The target is a Bradyrhizobium protein with a ubiquitin-like protease family domain. Its binding site consists mostly of loops, around Trp55, from Asp128 to His138, at Val160 and from Gln188 to Tyr192, with a few residues from neighbouring helices.

Target sequence: MNYEIGGERYTAVLGPKGPNDVHLIHHPRAADEAAPAPATSSHDRSGRALGATEWLGDEHIQRDYELLTQQLQVNHPNLAAGTRFVDPLIAFQLSWGAERDALSALQRIIYDRDDNDVAHFLFLPVNDAGATDPNGTHWSLLLIDRRPERQPVAYHYDSVQGHNDGPAERLAARLGVTFLQRAGMAPQQNGYDCGVFVVDGTRELVRRLAQGERPQDEPLHLDNLVANRQALRDRLRG

The binder is a nanobody of 114 residues. Both chains are numbered sequentially, not by an antibody scheme.

Starting design: QVQLVESGGGLVQVGGSLRLSCVVSGSISSRYVLGWYRQAPGKRREMVADIFSNGYAIYAGSVKGRFTISRDNAKKTSYLQMNNVKPEDTGVYYCRLNSRGSYWGQGTQVTVSS

Backbone model:
């Protein structure tokens, strides 16, 4: 699976020891690659068609997070500068990779190009895949509120309540966040829309942040979220 | 090659009960979602129920409280208990397995007679 972190390209591969042996192959940008446009348009549109009842793969979430990043940079640049939509494979590496590699990946997420820690909000897809079962069956969403002058707090949104509590706790712990709360999320109405709840949940939380809402003593609950698979399908086409 | 074989379809009177079974054969991962979908004449195929490996089940609103999905992971089998059936439950019922891909059975006919 190919992805970008901080403008750099990587391929994630599993080593011989299973999901705890995740290796990132760095693909440096070279001037002799005649197509710099593929670096920003990034490959893979042909692999992003989404069926009416298909589970979202990491590539669908990654592509929609790329689209959301671009939209936020145009419409709300100050919020965009402080917000990160983390690639699902990087979130998996943060959860299960070696600690040194996970720390390196985290530092690339939270620092800007001038090495300032400016990431106030991290959105991370959570998958129930792990060391003993690399084939996950469920997506949920972790929002980490890292605003300065506050203790960091993680909020976990799951359209199958409780299902990903373990994976979410692990990811938060790997990121050094000691406060983890469940947040409300509307339950999914079928066995295949969990990834749609992740991307639409992210978009709704961003909309509320853009309107000035912030989590305080209560999370920003998503109990009334309406997941819209067709809107996602339309975005992924074009 | 993964195969799904449904059984238990047939004719049932309004208000009656019927139990569908789906047996999964072939090589598959340890985690997968099993489901039942149905297609009435002239309509789209719709989800009836899905069940995760840990037993968590999700139902379409039109069958909630009347139908129960269950699974036996050791036998790689899913069951759909259909109680208090209505004429609108008539259709072809398909077993579905979701993992990295989606696999379908060939379907079993359920006909609810008045």
């Amino acid at each position: 699976m190919n992805y970008e972190i901080g403008g750099e390209r990587y391929t994630a591969v599993l080593g011989p020891k299973g999901p705890n042996d995740v290796h990132l192959i760095h693909h440096p940008r070279a001037a002799d690659e005649a197509a710099p446009a593929p670096a920003t348009s990034s490959h893979d549109r042909s692999g992003r068609a989404l069926g009416a009842t298909e589970w979202l793969g990491d590539e669908h979430i990654q592509r929609d997070y790329e689209l959301l990043t671009q939209q936020l940079q145009v419409n709300h640049p100050n919020l965009a500068a402080g917000t990160r939509f983390v690639d699902p494979l990087i979130a998996f590496q943060l959860s299960w990779g070696a600690e040194r590699d996970a720390l390196s990946a985290l530092q690339r997420i939270i620092y800007d190009r001038d090495d300032n820690d400016v990431a106030h909000f991290l959105f991370l897809p959570v998958n129930d895949a792990g060391a003993t079962d690399p084939n996950g069956t469920h997506w949920s969403l972790l929002l980490i509120d890292r605003r300065p002058e506050r203790q960091p707090v993680a909020y976990h949104y799951d359209s199958v309540q409780g299902h990903n509590d373990g994976p979410a706790e692990r990811l938060a712990a790997r990121l050094g966040v000691t406060f983890l709360q469940r947040a409300g999320m509307a339950p999914q109405q079928n066995g295949y829309d969990c990834g749609v709840f992740v991307v639409d949940g992210t978009r709704e939380l961003v909309r509320r942040l853009a309107q000035g809402e912030r989590p305080q003593d209560e999370p920003l609950h998503l109990d009334n979220l309406v997941a819209n698979r067709q809107a996602l399908r339309d975005r992924l086409r074009g | 090659q993964v195969q799904l074989v449904e059984s238990g379809g047939g004719l049932v009177q309004v208000g009656g009960s019927l139990r569908l079974s789906c047996v999964v054969s072939g090589s598959i991962s340890s985690r997968y979602v099993l489901g039942w979908y149905r297609q009435a004449p002239g309509k789209r195929r719709e989800m009836v129920a899905d069940i995760f490996s840990n037993g968590y089940a999700i139902y379409a609103g039109s069958v909630k409280g009347r139908f129960t999905i269950s699974r036996d992971n050791a036998k790689k089998t899913s069951y759909l208990q259909m109680n208090n059936v209505k004429p609108e439950d008539t259709g072809v019922y398909y077993c579905r397995l979701n993992s990295r891909g989606s696999y379908w059975g060939q379907g079993t006919q359920v006909t609810v007679s008045s």

All structures and binding effects here come from computer modelling rather than measurement. At the start, the binder's CDR1 reaches the target's Asp128, Asp133 and Trp55. CDR2 lies against Val160 and the Gln188 loop, while CDR3 meets Thr53, Trp55 and Asn135. Each design is made from the running best and compared with it.

## Design 1: V33I+R100D

The V33I+R100D variant shows poorer predicted binding. In CDR1, Ile33 keeps valine's contact with the target's Trp55 and also reaches Thr137. In CDR3, Arg100 hydrogen-bonds to the target's Asn135, which the shorter Asp100 only grazes. A negative charge may be unwelcome near this acidic site, but the pose also shifts, and neither mutation can be blamed alone. The starting design remains the running best.

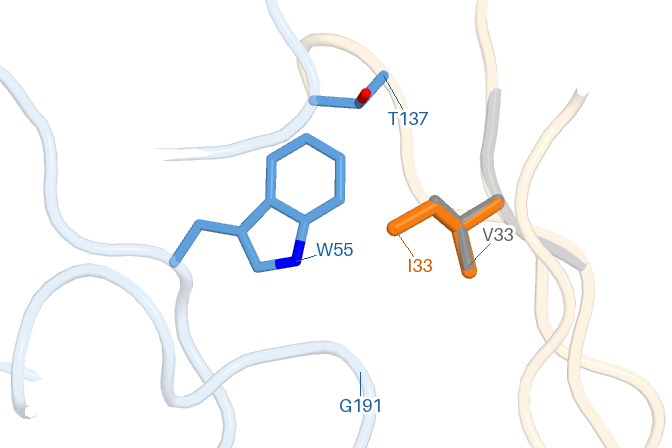
V33I beside the target's Trp55, Thr137 and Gly191, with the old binder overlaid on the new pose, the old side chain gray, the new one orange and target residues blue. Throughout, dashed lines are the polar contacts of just the one model drawn; some don't hold up in repeat predictions, and the text doesn't count them.

## Design 2: F52R+Y56P+I58V

After F52R+Y56P+I58V, the binder is predicted to hold the target far more loosely than the running best does. All three mutations fall in CDR2, where Phe52 and Tyr56 rest on the target's Val160 and Ile58 lies along Gln188, Gln189 and Asn190. The variant finds no reliable pose. Removing two rings and shortening a third side chain plausibly strips away too much packing surface, and none of the mutations is kept.

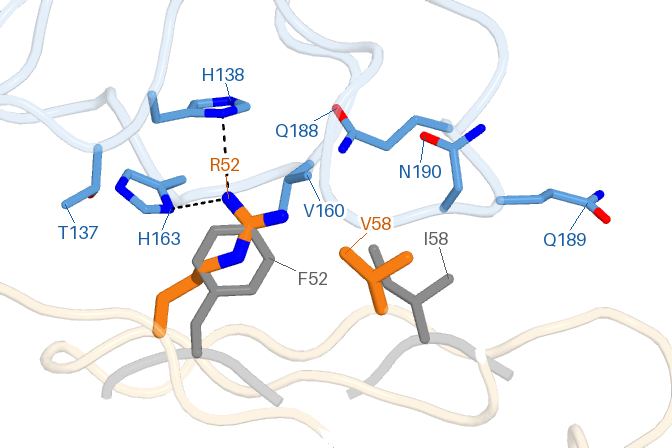
I58V and F52R, with target residues including His138, Val160, His163 and Gln188 to Asn190.

## Design 3: F52Y

The predicted binding call for F52Y is a gain. Phe52 offers only a nonpolar contact with the target's Val160. In a shifted pose, Tyr52 retains it, adds packing against His138 and His163, and hydrogen-bonds to His138 and Gln188. The added hydroxyl appears to suit a spot where polar side chains border a hydrophobic one. F52Y is carried forward.

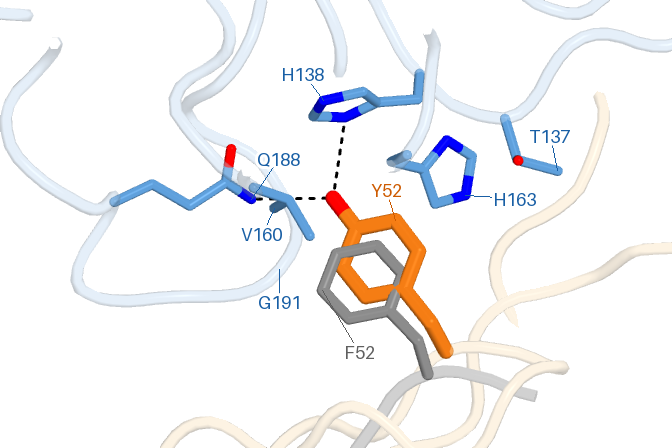
F52Y among target residues including His138, Val160, His163 and Gln188.

## Design 4: S29P+I58F

Variant S29P+I58F brings a large gain in predicted affinity. Phe58 covers the target's Gln188 to Asn190, as isoleucine does, and extends to Val160 and Gly191. In CDR1, Pro29 makes lighter contact with the target's Asn135 than serine does. Elsewhere the binder's Ser30 and Lys64 gain hydrogen bonds to Asn135 and Gln189 respectively, while Tyr52 leaves Val160.

The broad ring lying across the target loop is an attractive explanation, although proline may also help by stiffening CDR1. Both mutations join the running best.

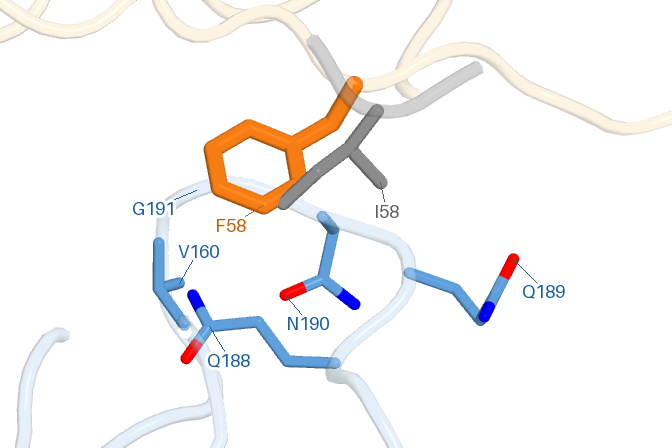
I58F beside the target's Val160 and Gln188 to Gly191.

## Design 5: R31K+V33I+Y56H

With R31K+V33I+Y56H in place, the binder is expected to bind more tightly. Lys31 preserves arginine's salt bridge and backbone hydrogen bond with the target's Asp128, and still touches Asp133 without the salt bridge there. Position 33 moves from the target's Trp55 to Thr137, and His56 replaces tyrosine against Val160. The binder's Arg96 gains packing on Thr53, while Ser30 loses its bond to Asn135 and Asn98 eases off Trp55.

These exchanges do not readily explain the gain. V33I also occurs in Design 1, so its effect may depend on the mutations that accompany it. All three are carried forward.

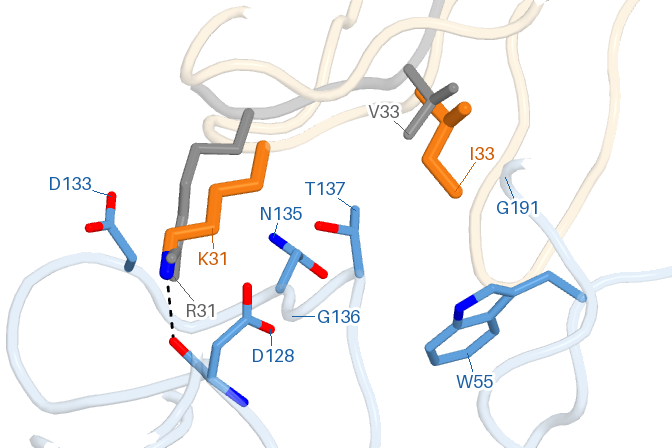
R31K and V33I, with target residues including Trp55, Asp128, Asp133 and Thr137.

## Design 6: N98L+S99G

The N98L+S99G variant shows weaker binding in the model. The binder's Asn98 and Ser99 only brush the target. Leu98 settles against the target's Trp55 and Tyr192, a reasonable chemical match, while Gly99 gives up a faint contact with Thr137. The added packing does not account for the loss, though glycine may make CDR3 more flexible and costlier to order. The running best is unchanged.

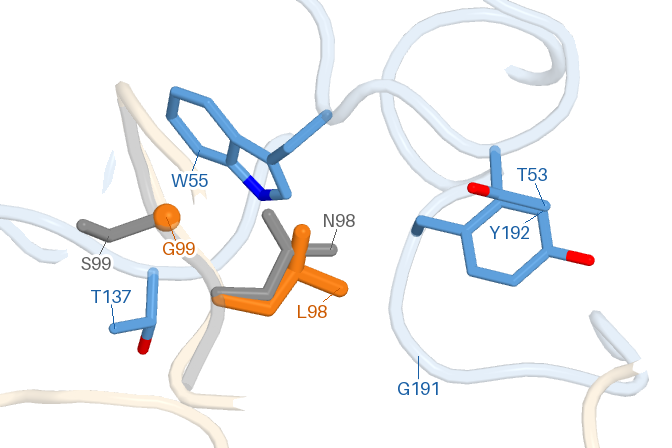
N98L and S99G near the target's Thr53, Trp55, Thr137, Gly191 and Tyr192.

## Design 7: D50N

After D50N, the modelled grip on the target is much looser than that of the running best. Like aspartate, Asn50 in CDR2 touches the target's Gly191 and hydrogen-bonds to its backbone. The differences lie farther away. The binder's Lys31 loses its salt bridge to Asp128, and Arg100, which in the running best pairs with Asp58 and Glu59, loses Glu59 and picks up Pro134 and Asn135.

This single mutation removes a charge while preserving shape. The carboxylate may therefore help seat the binder in a way its local contacts do not reveal. Asp50 stays.

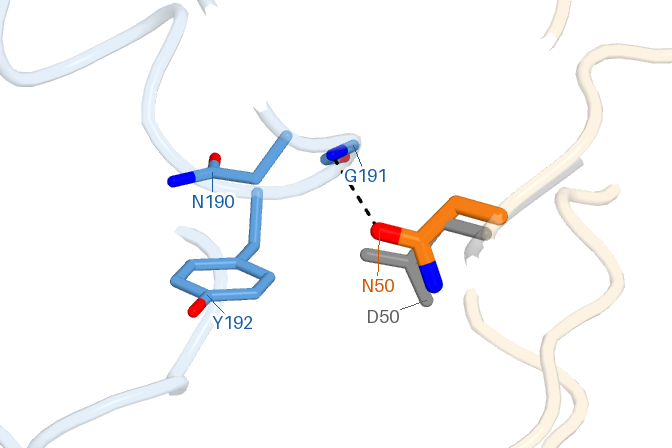
D50N beside the target's Asn190, Gly191 and Tyr192.

## Design 8: P29E+R96F

For P29E+R96F, the computed binding call is a large loss. Glu29 touches the target's Asn135, as proline does in the running best, but brings a negative charge toward an acidic loop. Arg96 in CDR3 hydrogen-bonds to both the backbone and side chain of the target's Thr53. Phe96 cannot donate such bonds and makes no lasting contact, and the binder's Arg100 also loses Glu59. The missing Thr53 anchor is a likely cause, though not an isolated one. Neither mutation is kept.

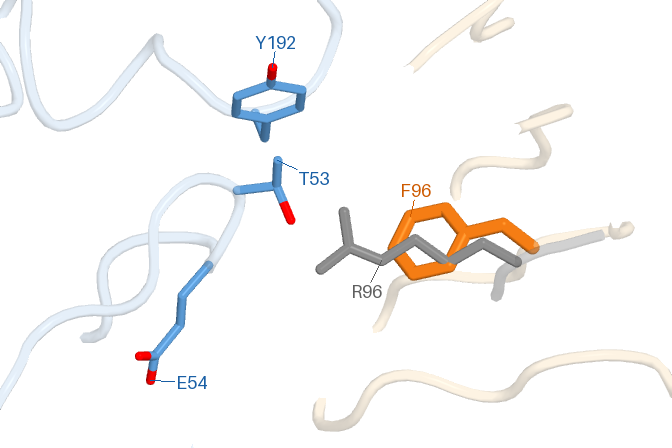
R96F near the target's Thr53, Glu54 and Tyr192.

## Design 9: N54G+F58Y+R100Y

Variant N54G+F58Y+R100Y suffers a large loss in predicted affinity. Gly54 gives up a marginal contact with the target's His163. Tyr58 still covers Gln188 to Asn190 but loses Val160 and Gly191, and Tyr100 trades the salt bridges to the target's Asp58 and Glu59 for packing on Asn135. The binder's Lys31 also loses its Asp128 salt bridge and Asp133 contact, and Tyr52 leaves Gly191. An extra hydroxyl may fit poorly at position 58, but the disruption is too widespread to assign. The running best stands.

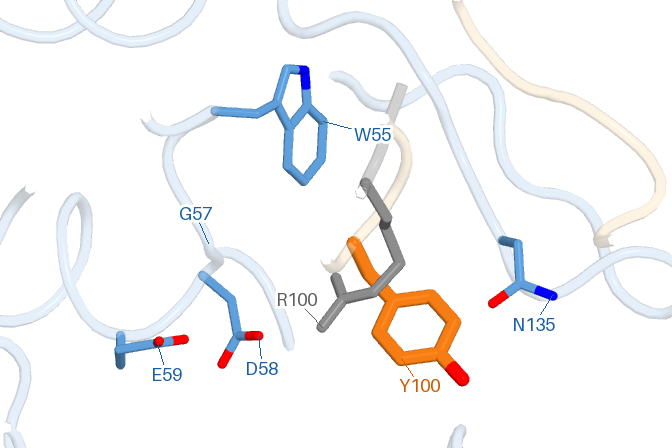
R100Y with the target's Trp55, Gly57, Asp58, Glu59 and Asn135.

## Design 10: I28V+Y52M+N98S

With I28V+Y52M+N98S, the binder is predicted to bind more loosely. Position 28 has no stable contact either way, and Ser98 comes to rest on the target's Trp55. Met52 still packs against His138 and His163 but loses Gly191 and the hydrogen bonds to His138 and Gln188. The binder's Ile33 moves from Thr137 to Trp55 and Gly191, and Arg96 packs less on Thr53. Read with Design 3, this suggests that position 52 needs more than hydrophobic bulk. The variant is set aside.

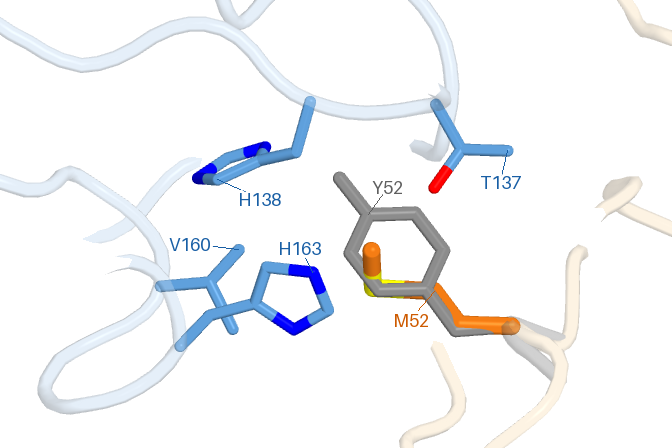
Y52M beside the target's Thr137, His138, Val160 and His163, with the old binder overlaid on the new pose.

## Design 11: I33V+Y52I+S99R

The I33V+Y52I+S99R variant shows much poorer computed binding. Val33 returns from the target's Thr137 to Trp55. The short, branched Ile52 forms none of tyrosine's hydrogen bonds and only skims Val160 and His163. Arg99 gains a salt bridge to the target's Asp133, a backbone hydrogen bond to Asn135 and packing on Trp55 and Asn135, while Arg100 loses the target's Asp58. The new CDR3 contacts apparently cannot make up for the losses, of which Tyr52 is plausibly the greatest. Nothing is carried forward.

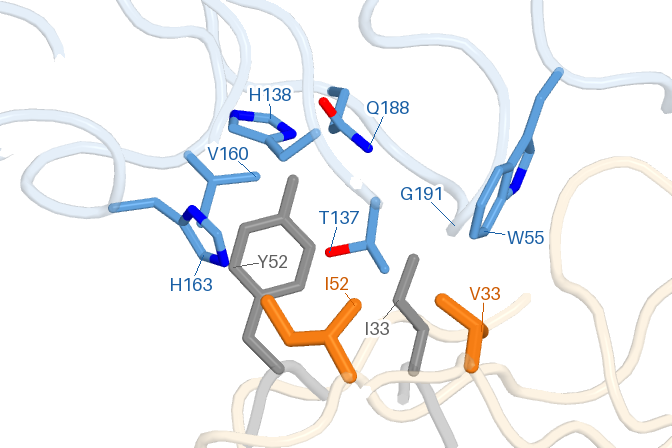
Y52I and I33V, with target residues including Trp55, Thr137, His138, Val160 and His163.

## Design 12: Y59D+S99Q

After Y59D+S99Q, the binder is expected to hold on about as tightly as the running best does. Position 59 of the binder barely reaches the target's Gln189 as either tyrosine or aspartate. Gln99, longer than serine, adds a hydrogen bond to the backbone of the target's Gly136. At the rim of an interface, such a bond may do little more than replace one to water. The running best is retained.

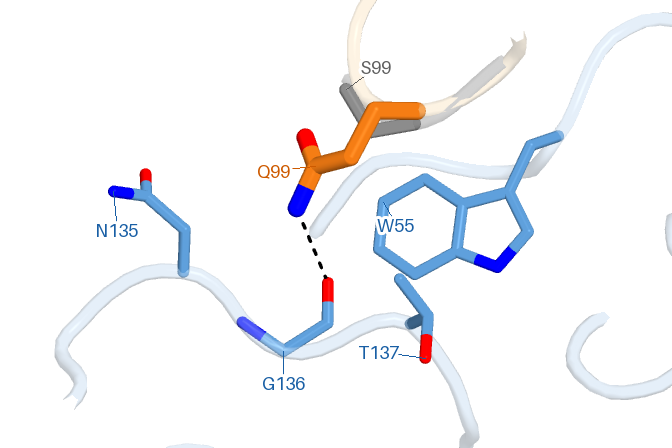
S99Q near the target's Trp55, Asn135, Gly136 and Thr137.

## Design 13: Y32I+R100Y

The modelled binding call for Y32I+R100Y is essentially no change. Position 32 only grazes the target's Thr137 before and after. Tyr100 again exchanges the Asp58 and Glu59 salt bridges for contact with Asn135, while the binder's Ile33 gains packing on Trp55 and Ser99 on Trp55 and Thr137. Those salt bridges thus seem replaceable, perhaps by the extra packing, and R100Y is unlikely to explain Design 9 by itself. Neither mutation is adopted.

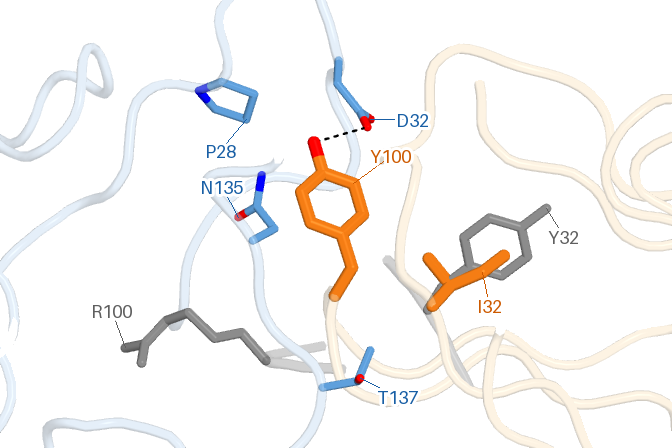
R100Y and Y32I near the target's Pro28, Asp32, Asn135 and Thr137, with the old binder overlaid on the new pose.

## Design 14: P29R+K31N+R96V

Variant P29R+K31N+R96V shows a large drop in predicted affinity. No trustworthy pose emerges, so only the former contacts can be read: Pro29 with the target's Asn135, Lys31 with Asp128 and Asp133, and Arg96 with Thr53. Asparagine cannot form a salt bridge, and valine has no side-chain hydrogen-bond donor. Losing polar anchors in both CDR1 and CDR3 probably leaves the binder poorly located. The running best stays.

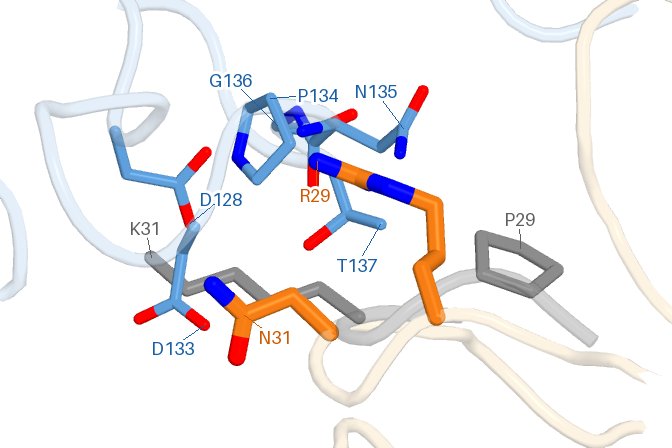
K31N and P29R near the target's Asp128 and Asp133 to Thr137, with the variant overlaid on the earlier design's pose.

## Design 15: F58V+N98K

With F58V+N98K, the binder is predicted to bind far more weakly, and its placement becomes uncertain. Valine is too small to span the target's Val160 and Gln188 to Gly191 as Phe58 does. Lys98 introduces a long, charged side chain where asparagine only lightly meets Thr53, Trp55 and Tyr192. Either could contribute, although valine at position 58 also accompanies the lost pose in Design 2. Neither is kept.

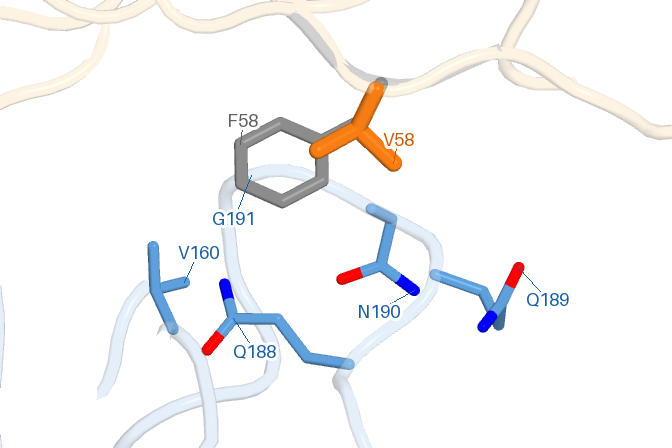
F58V beside the target's Val160 and Gln188 to Gly191, with the variant overlaid on the earlier design's pose.

## The resulting binder

The best overall is Design 5, which carries S29P+R31K+V33I+F52Y+Y56H+I58F. It has a confidently modelled interface and far better predicted binding than the start.

Final design: QVQLVESGGGLVQVGGSLRLSCVVSGSIPSKYILGWYRQAPGKRREMVADIYSNGHAFYAGSVKGRFTISRDNAKKTSYLQMNNVKPEDTGVYYCRLNSRGSYWGQGTQVTVSS

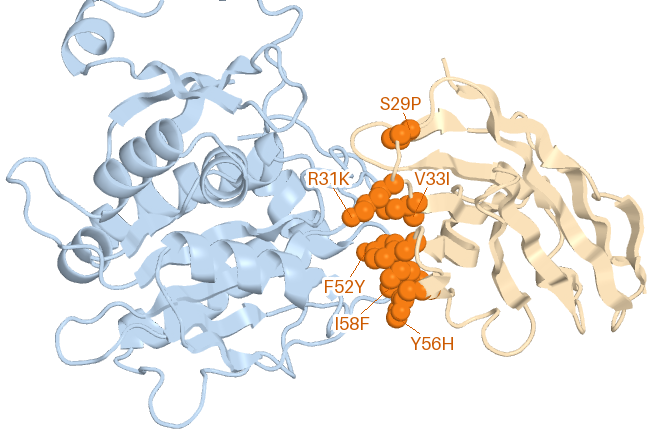
The whole final complex, with the target pale blue, the binder pale orange and the side chains that differ from the start as orange spheres.

## What this target wants

The predictions favor an interface centred on the binder's CDR2. Position 52 does best as tyrosine, with a ring to pack on the target's His138 and His163 and a hydroxyl to bond with His138 and Gln188. Position 50 favors aspartate over asparagine against Gly191. These two preferences rest on single mutations. Evidence from combined mutations points to phenylalanine at 58 to span Val160 and the Gln188 loop, a positive side chain at 31 for Asp128, and arginine at 96 for Thr53. Pro29, Ile33 and His56 belong to improved designs, but their separate contributions are unknown.

Binder positions 32, 59, 99 and 100 tolerate some substitutions, and added contacts at 98 or 99 bring no predicted gain in the combinations tried. The predictions argue against neutralizing Asp50, replacing the rings at 52 and 58 with aliphatic side chains, or making position 96 hydrophobic. More tentatively, they also disfavor acidic residues at 29 and 100, near the target's own negative charges.